The starting design was a nanobody modelled against a bacterial STAS domain-containing protein. The consequences of every sequence change were deduced from how favorably a computer-predicted complex was rated, so neither structures nor outcomes were measured.

Target sequence: MNKPVECHIRVDPPWLMINPVGYFAEALGKKLTESVKAVNLQGLKYVIFDFSEAPVVNSNGLAALIDICENLQDTHHLEIGFCKMSNLVLEAFQIAGMNQVGTLFATVEEAKAYFGS

Starting nanobody: DVQLQESGGGSVQAGGSLTLSCTASGLFGRSYRLGWYRQAPGKERELIATILFYGKTNYKDSVQGRFIITRDNTGDNTKSTVTLQMNRLKPEDTAVYYCNTYNYFTREETWGQGTRVTVSS

Folding the sequences together gives this model.
């Protein structure tokens, strides 16, 4: 019995908070893509991903995440933060070079301190 | 392990300028705040300037407008060189200056050995 995939988004300018839920593979990647497309990005400067409820990612999920982050950075000039990754997600991020895509943080609070300073 | 190498201290007359340099190596990614603290004789160590990976800076009020912090990162994000250009120096700027890193991902902090700056009146 697998939990359904969800993607919780909160807009709190200048912040876009994204909390993916479940196995971060193709299905969650598609859900994230659709959810982000529905967001009005006006007035936002930072995107913070909280992986506390997405403890495992595969290559299809990573590819989707990279595509979304590149669009947010290149088209909308948002800075990207990744928080609360499990050890498995961190290993996948290291292999994929995600530390070049965005900034890693221990917590959402550390990310806000970093970007808001 | 993060390693810090400081240079550029010395003596200067009031009104003069000095540039401090710190090379941080052993970094991983973009999560490091780099900065400078100073400690004058008989005083507590105080934070004077910080800089983030993408160039956002903060300054203590007493040095704002006189000190300029800059940062150059290697393309693989394993090294950064941070500089502190200190202009219009005053005798009260006399202190030992310490390079510092804080990692927002691991919460680890690393300190340099310190470099002495003396400003004579």
């Amino acid at each position: 019995m697998n939990k359904p995939v969800e993607c919780h988004i909160r807009v709190d300018p200048p912040w876009l908070m994204i909390n993916p839920v479940g196995y971060f593979a193709e299905a969650l990647g598609k859900k994230l893509t659709e959810s982000v497309k529905a967001v009005n990005l006006q007035g936002l400067k930072y995107v913070i991903f909280d992986f506390s409820e997405a403890p495992v990612v595969n290559s299809n999920g990573l590819a989707a995440l990279i595509d979304i982050c590149e669009n947010l950075q290149d088209t909308h000039h948002l800075e990207i933060g990744f928080c609360k990754m499990s050890n498995l997600v961190l290993e996948a991020f290291q292999i994929a070079g995600m530390n070049q895509v965005g900034t890693l943080f221990a917590t959402v609070e550390e990310a806000k301190a970093y970007f808001g300073s | 392990d993060v390693q810090l190498q400081e240079s550029g201290g010395g003596s200067v007359q009031a009104g003069g300028s000095l540039t401090l340099s710190c090379t941080a190596s052993g970094l991983f990614g973009r999560s490091y705040r780099l900065g400078w603290y100073r400690q004058a004789p008989g005083k507590e160590r105080e934070l004077i300037a910080t800089i983030l990976f993408y160039g956002k800076t903060n300054y203590k009020d007493s040095v704002q407008g006189r000190f300029i912090i800059t940062r150059d990162n290697t393309g693989d994000n394993t090294k950064s060189t941070v500089t502190l250009q200190m202009n219009r120096l005053k005798p009260e700027d006399t202190a030992v200056y310490y390079c510092n890193t804080y990692n927002y991902f691991t919460r680890e902090e690393t300190w340099g050995q310190g470099t002495r700056v003396t400003v004579s009146s």

Residues are numbered sequentially along each chain, not by an antibody scheme. The nanobody sat against the target's C-terminal region. CDR1 reached the stretch from target Gln94 to Leu104, CDR2 lay against the end of the terminal helix around Tyr114, and CDR3 covered target Phe105, Ala106 and Glu110. Each candidate was compared with the parent sequence, meaning the best design up to that point.

The first candidate put leucine in place of Phe28, arginine in place of Phe53 and asparagine in place of Tyr54. Phe28 had rested on target Gln94 and Asn99, Phe53 had grazed Tyr114, and Tyr54 had lain against Tyr114 and Phe115. It underperformed in silico and had no reliable pose. Losing so much aromatic surface may have mattered, but the replacements could not be judged separately.

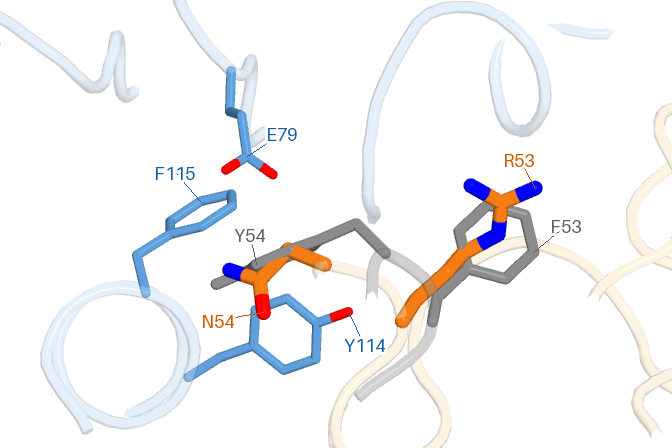
Asparagine at 54 and arginine at 53 near target Glu79, Tyr114 and Phe115, with old side chains gray, new ones orange and target residues blue. Only one of the repeated predictions is pictured each time, with dashes for its possible hydrogen bonds; the discussion ignores those that don't recur across predictions.

Next came proline in place of Leu52, aspartate in place of Tyr54 and lysine in place of Arg107. Leu52 and Tyr54 had both contacted target Tyr114, while Arg107 had formed a salt bridge with Glu110. Affinity was expected to fall sharply, and the model could not place the nanobody with confidence. Lysine preserved the charge, but proline could have distorted CDR2.

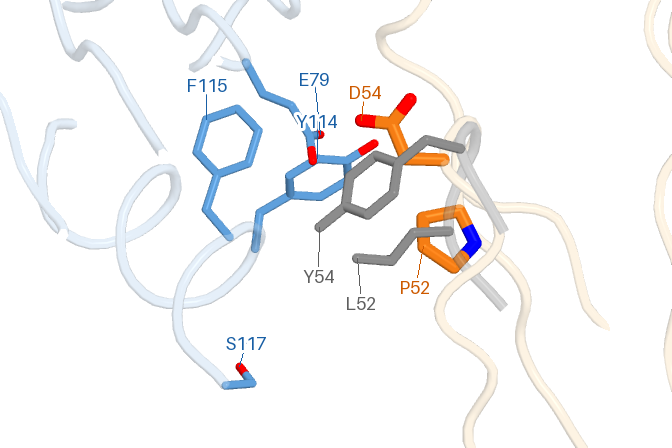
Aspartate at 54 and proline at 52 near target Glu79, Tyr114, Phe115 and Ser117.

Tyrosine in place of Phe28 added only a hydroxyl to the ring lying on target Gln94 and Asn99. This was expected to reduce affinity. The pose became uncertain, leaving no contacts to explain why so small a change mattered.

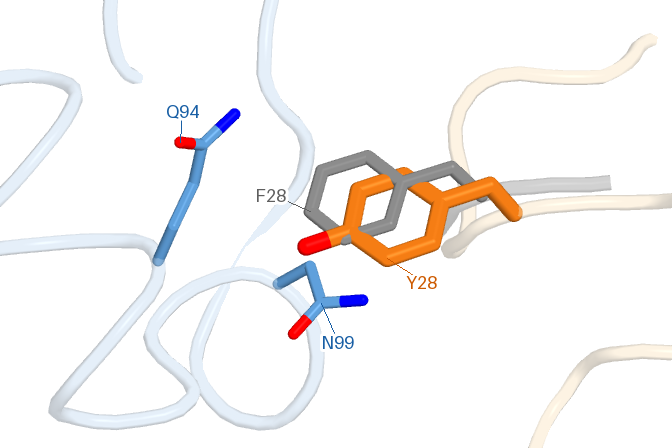
Tyrosine at 28 beside target Gln94 and Asn99.

Another candidate combined histidine in place of Arg30, lysine in place of Tyr54 and asparagine in place of Tyr102. Arg30 had hydrogen-bonded to the backbone of target Gln100, Tyr54 had leaned on the terminal helix, and Tyr102 had hydrogen-bonded to Glu110. It underperformed badly in silico, without a dependable pose. The shorter side chains at 30 and 102 may have fallen short of their partners.

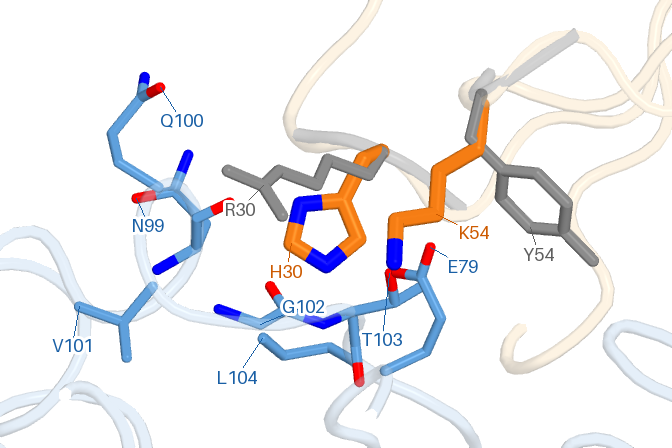
Histidine at 30 and lysine at 54, laid onto the earlier pose, with target Glu79 and Asn99 through Leu104.

Glycine in place of Tyr102 removed the side chain that bonded to target Glu110. By itself, this was expected to reduce affinity greatly. No trustworthy pose remained, perhaps because the bond was lost or because glycine loosened CDR3.

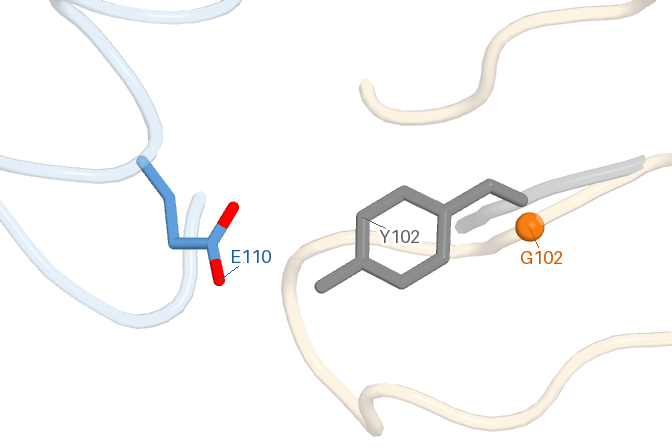
Glycine at 102, laid onto the earlier pose, opposite target Glu110.

Valine went in place of the binder's Tyr104, which had nestled among target Phe105, Glu110, Ala113 and Tyr114 and paired its backbone with that of Ala106. The candidate fell far behind its parent in silico and could not be positioned reliably. A small branched side chain probably could not cover the surface that the ring had covered.

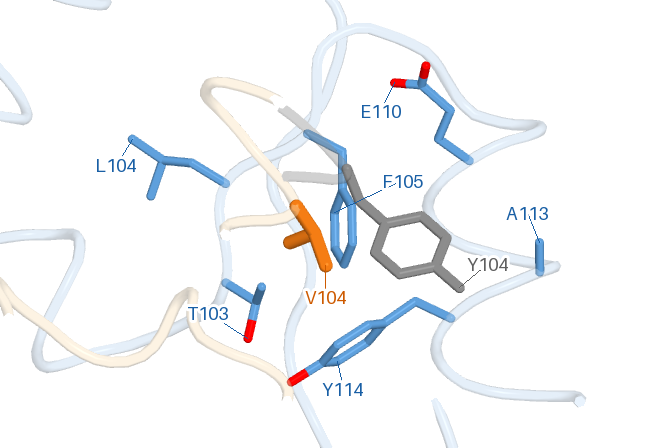
Valine at 104 with target Thr103, Leu104, Phe105, Glu110, Ala113 and Tyr114.

The following candidate had tyrosine in place of Arg30, serine in place of Phe53 and serine in place of Arg107. The old residues had contacted target Gln100 and Thr103, the edge of Tyr114, and Glu110, respectively. A large loss of affinity was expected, and the pose was unresolved. Giving up the arginines' polar contacts was a plausible cause, though Ser53 could also have contributed.

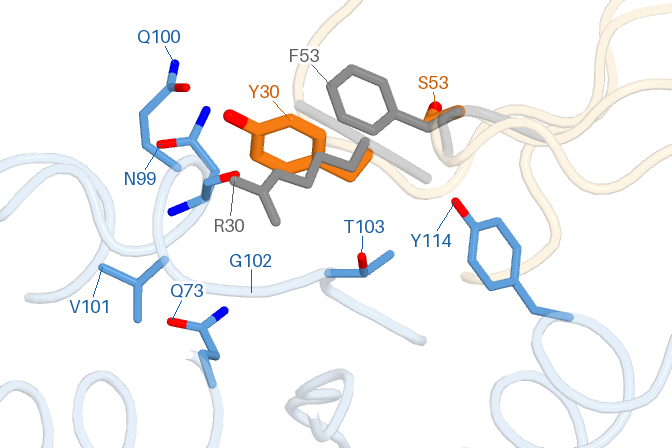
Tyrosine at 30 and serine at 53, laid onto the earlier pose, with target Gln73, Asn99 through Thr103, and Tyr114.

Asparagine in place of Phe28, aspartate in place of Tyr54 and glycine in place of Arg107 altered the residues facing target Gln94 and Asn99, Tyr114 and Phe115, and Glu110. The combination underperformed heavily in silico, yielding no credible pose. It removed a salt bridge and brought negative charge near target Glu79, either of which might have hurt.

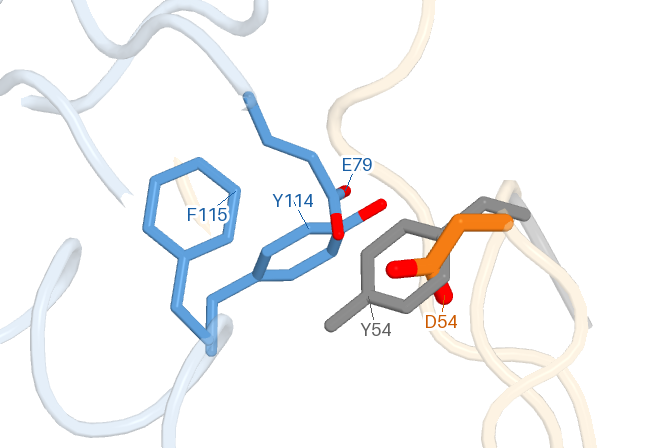
Aspartate at 54 near target Glu79, Tyr114 and Phe115.

Asparagine in place of Ser31 changed a residue that had hydrogen-bonded to the backbone of target Leu104. It was expected to reduce affinity severely, and the pose was no longer secure. Asparagine can also form hydrogen bonds, so its greater size or different geometry was the likelier problem.

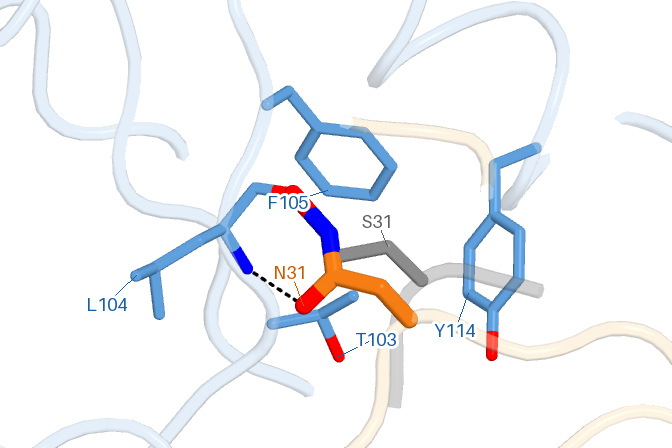
Asparagine at 31 with target Thr103, Leu104, Phe105 and Tyr114.

Methionine in place of Tyr104 offered a long, flexible side chain where the ring had met target Phe105, Glu110, Ala113 and Tyr114. This candidate underperformed by a wide margin in silico and lacked a settled pose. Together with the valine result, it suggested that this site needed a broad, flat ring rather than hydrophobicity alone.

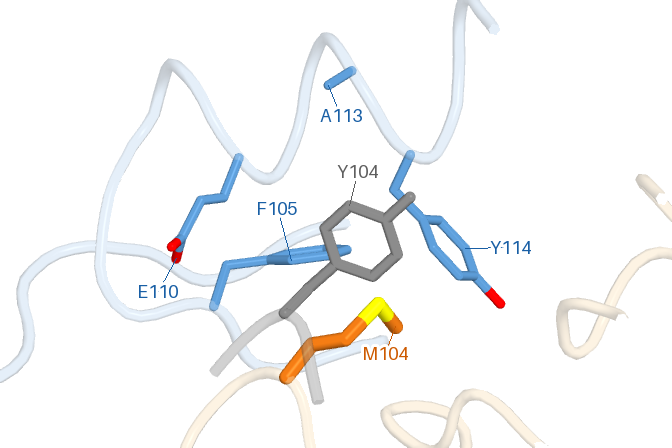
Methionine at 104 among target Phe105, Glu110, Ala113 and Tyr114.

Methionine was also tried in place of Phe53, which had only brushed target Tyr114. A steep drop in affinity was expected, with no well-defined pose. So light a contact did not explain the result, although the ring may have supported the shape of CDR2.

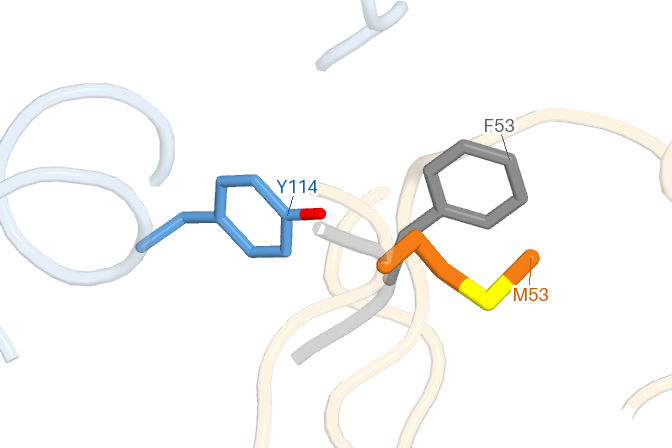
Methionine at 53 near target Tyr114.

Glycine in place of Phe28 removed the ring from target Gln94 and Asn99. The candidate underperformed in silico, and its placement was doubtful. Since tyrosine had also lost ground, the position seemed to prefer an unsubstituted ring.

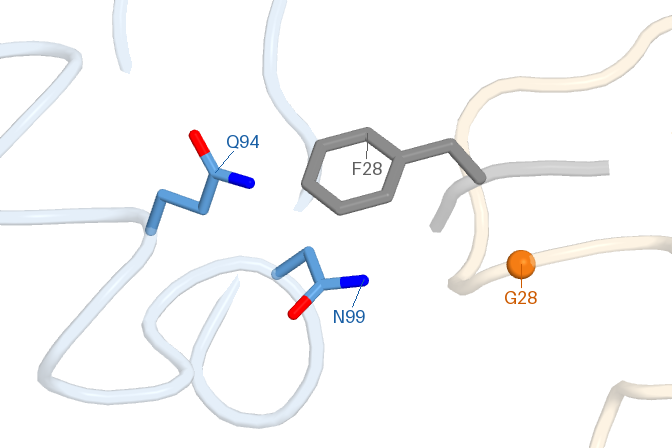
Glycine at 28 opposite target Gln94 and Asn99.

Threonine in place of Leu52 put a smaller, polar residue where leucine had pressed on target Tyr114. This was expected to reduce affinity and gave no firm pose. Threonine probably offered the aromatic ring too little nonpolar surface.

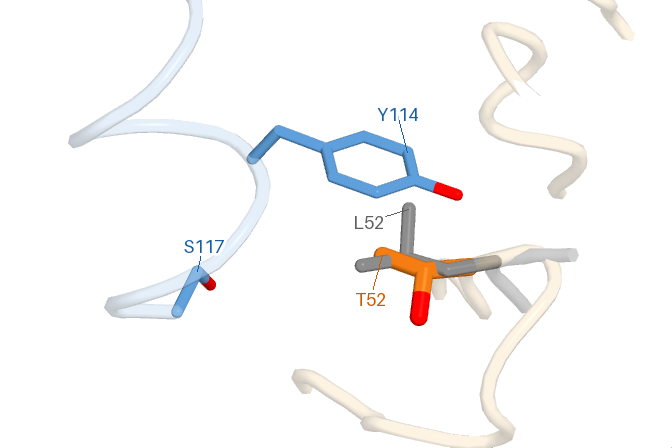
Threonine at 52 near target Tyr114 and Ser117.

Glutamine went in place of Tyr54, whose ring had lain against target Tyr114 and Phe115. The candidate outperformed its parent in silico and became the new parent sequence. Gln54 hydrogen-bonded to Tyr114, suggesting that a long, neutral amide suited this spot better than a ring. Asparagine, aspartate and lysine had appeared here only alongside other replacements, so their own effects remained unknown.

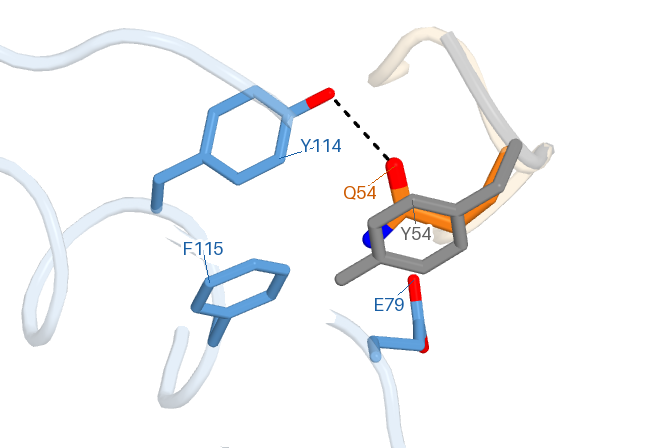
Glutamine at 54 with target Glu79, Tyr114 and Phe115.

On that background came glutamate in place of Arg30, aspartate in place of Tyr102 and tyrosine in place of the binder's Phe105. The old residues had bonded to the backbone of target Gln100, bonded to Glu110, and rested on target Leu90, Leu104 and Phe105, respectively. Affinity was expected to be much reduced, and no convincing pose emerged. Asp102 may have repelled Glu110, while Glu30 could not donate arginine's side-chain hydrogen bonds.

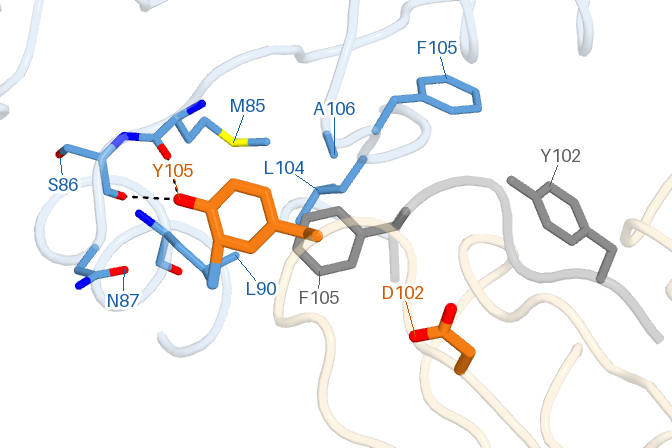
Tyrosine at 105 and aspartate at 102, with target Met85, Leu90, Leu104, Phe105 and Ala106.

A further candidate carried leucine in place of Gly29, isoleucine in place of Leu52 and tryptophan in place of Phe53. Gly29 had skimmed target Asn99, Leu52 had rested on Tyr114, and Phe53 had lightly touched it. The set was expected to enhance affinity, and all three replacements were carried forward. Ile52 stayed against Tyr114 and the backbone of Trp53 bonded to it, while Leu29 made no consistent target contact. Phe28 gained contact with target Leu104, and Arg30 reached Gly102 and bonded to Thr103, although Lys56 lost a bond to the Ser117 backbone. The loops may have settled more snugly, but no single replacement could be credited.

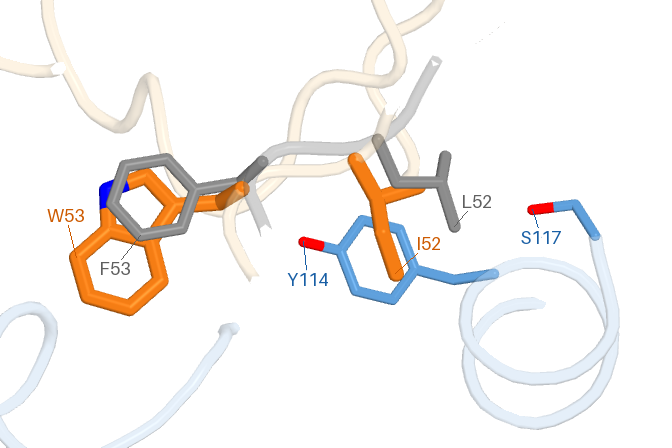
Isoleucine at 52 and tryptophan at 53 near target Tyr114 and Ser117.

Methionine in place of Tyr32 changed a CDR1 residue with only marginal contact to target Tyr114. This candidate outperformed the parent sequence in silico and succeeded it. Met32 was just as peripheral, but Arg30 gained a hydrogen bond to the backbone of target Asn99. The benefit was therefore probably indirect, through the positioning of CDR1.

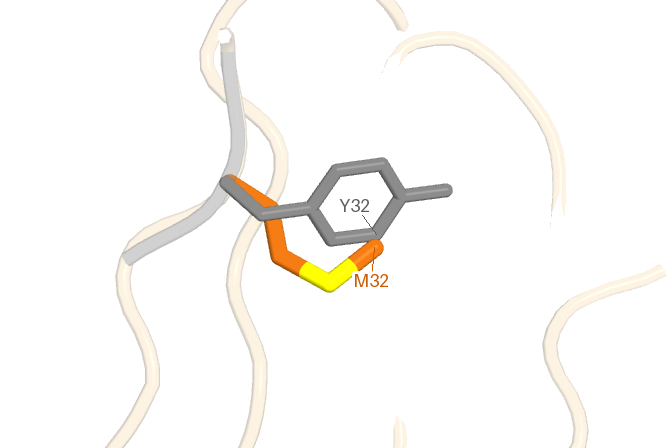
Methionine at 32, with no target residue close enough to be drawn.

Leucine went in place of the binder's Phe105, which had covered target Leu90, Leu104 and Phe105. The candidate performed about equally in silico, so the parent sequence was retained. Leu105 kept the contacts with target Leu104 and Phe105 but not Leu90, and Lys56 came to rest on Ser117. A smaller hydrophobic residue apparently sufficed here.

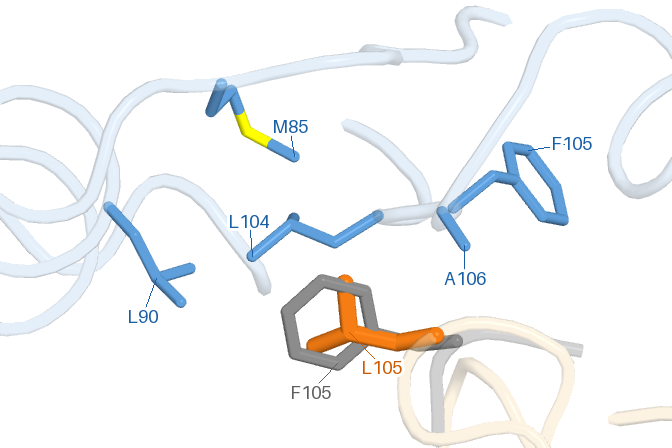
Leucine at 105 with target Met85, Leu90, Leu104, Phe105 and Ala106.

Lysine in place of Arg30 was combined with leucine in place of Ile52 and tyrosine in place of Arg107. Arg30 had engaged target Asn99, Gln100, Gly102, Thr103 and Tyr114, Ile52 had rested on Tyr114, and Arg107 had touched Ala106 and paired with Glu110. This was expected to reduce affinity substantially. Lys30 kept only the bonds to Asn99 and Tyr114, and Tyr107 lay against Ala106 and Glu110 without a salt bridge. Leu52 still met Tyr114, but Trp53 lost its backbone bond. The missing arginine contacts were the likeliest cause, though none was tested alone.

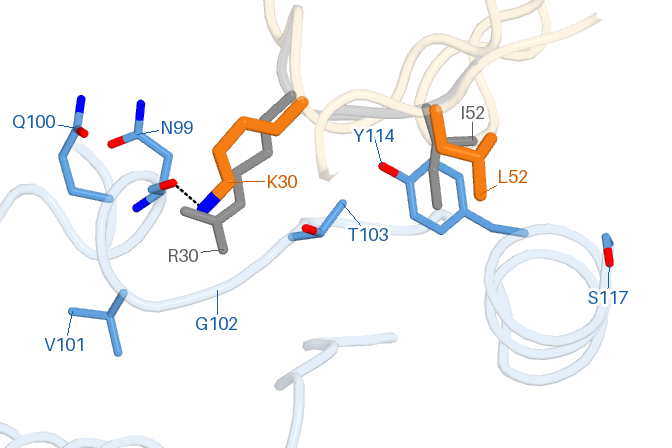
Lysine at 30 and leucine at 52 with target Asn99 through Thr103, Tyr114 and Ser117.

The best design overall carried Leu29, Met32, Ile52, Trp53 and Gln54. It far outperformed the starting nanobody in silico and had a confidently predicted interface, in which Gln54 also touched target Glu79 and bonded to Thr103.

Final nanobody: DVQLQESGGGSVQAGGSLTLSCTASGLFLRSMRLGWYRQAPGKERELIATIIWQGKTNYKDSVQGRFIITRDNTGDNTKSTVTLQMNRLKPEDTAVYYCNTYNYFTREETWGQGTRVTVSS

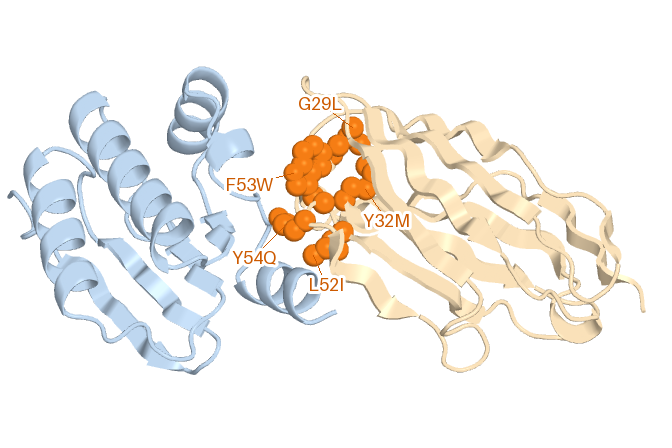
The final complex, with the target pale blue, the binder pale orange and side chains that differ from the start as orange spheres.

For this target, the predictions favored a binder that hydrogen-bonded along the stretch from Asn99 to Ala106 and surrounded Tyr114. In CDR1, that meant phenylalanine at 28, a small serine at 31 for the target Leu104 backbone, and probably arginine at 30, helped indirectly by methionine at 32. In CDR2, they favored a branched hydrophobic residue at 52, an aromatic at 53 and glutamine at 54. In CDR3, they favored tyrosine at 104 against the terminal helix, with Tyr102 and probably Arg107 engaging target Glu110, while position 105 accepted phenylalanine or leucine.

The predictions argued against removing the rings at binder positions 28, 53, 102 and 104, adding a hydroxyl at 28, enlarging Ser31 or making position 52 small and polar. On the weaker evidence of combined replacements, they also disfavored giving up Arg30 or Arg107 and placing acidic side chains near target Glu79 or Glu110.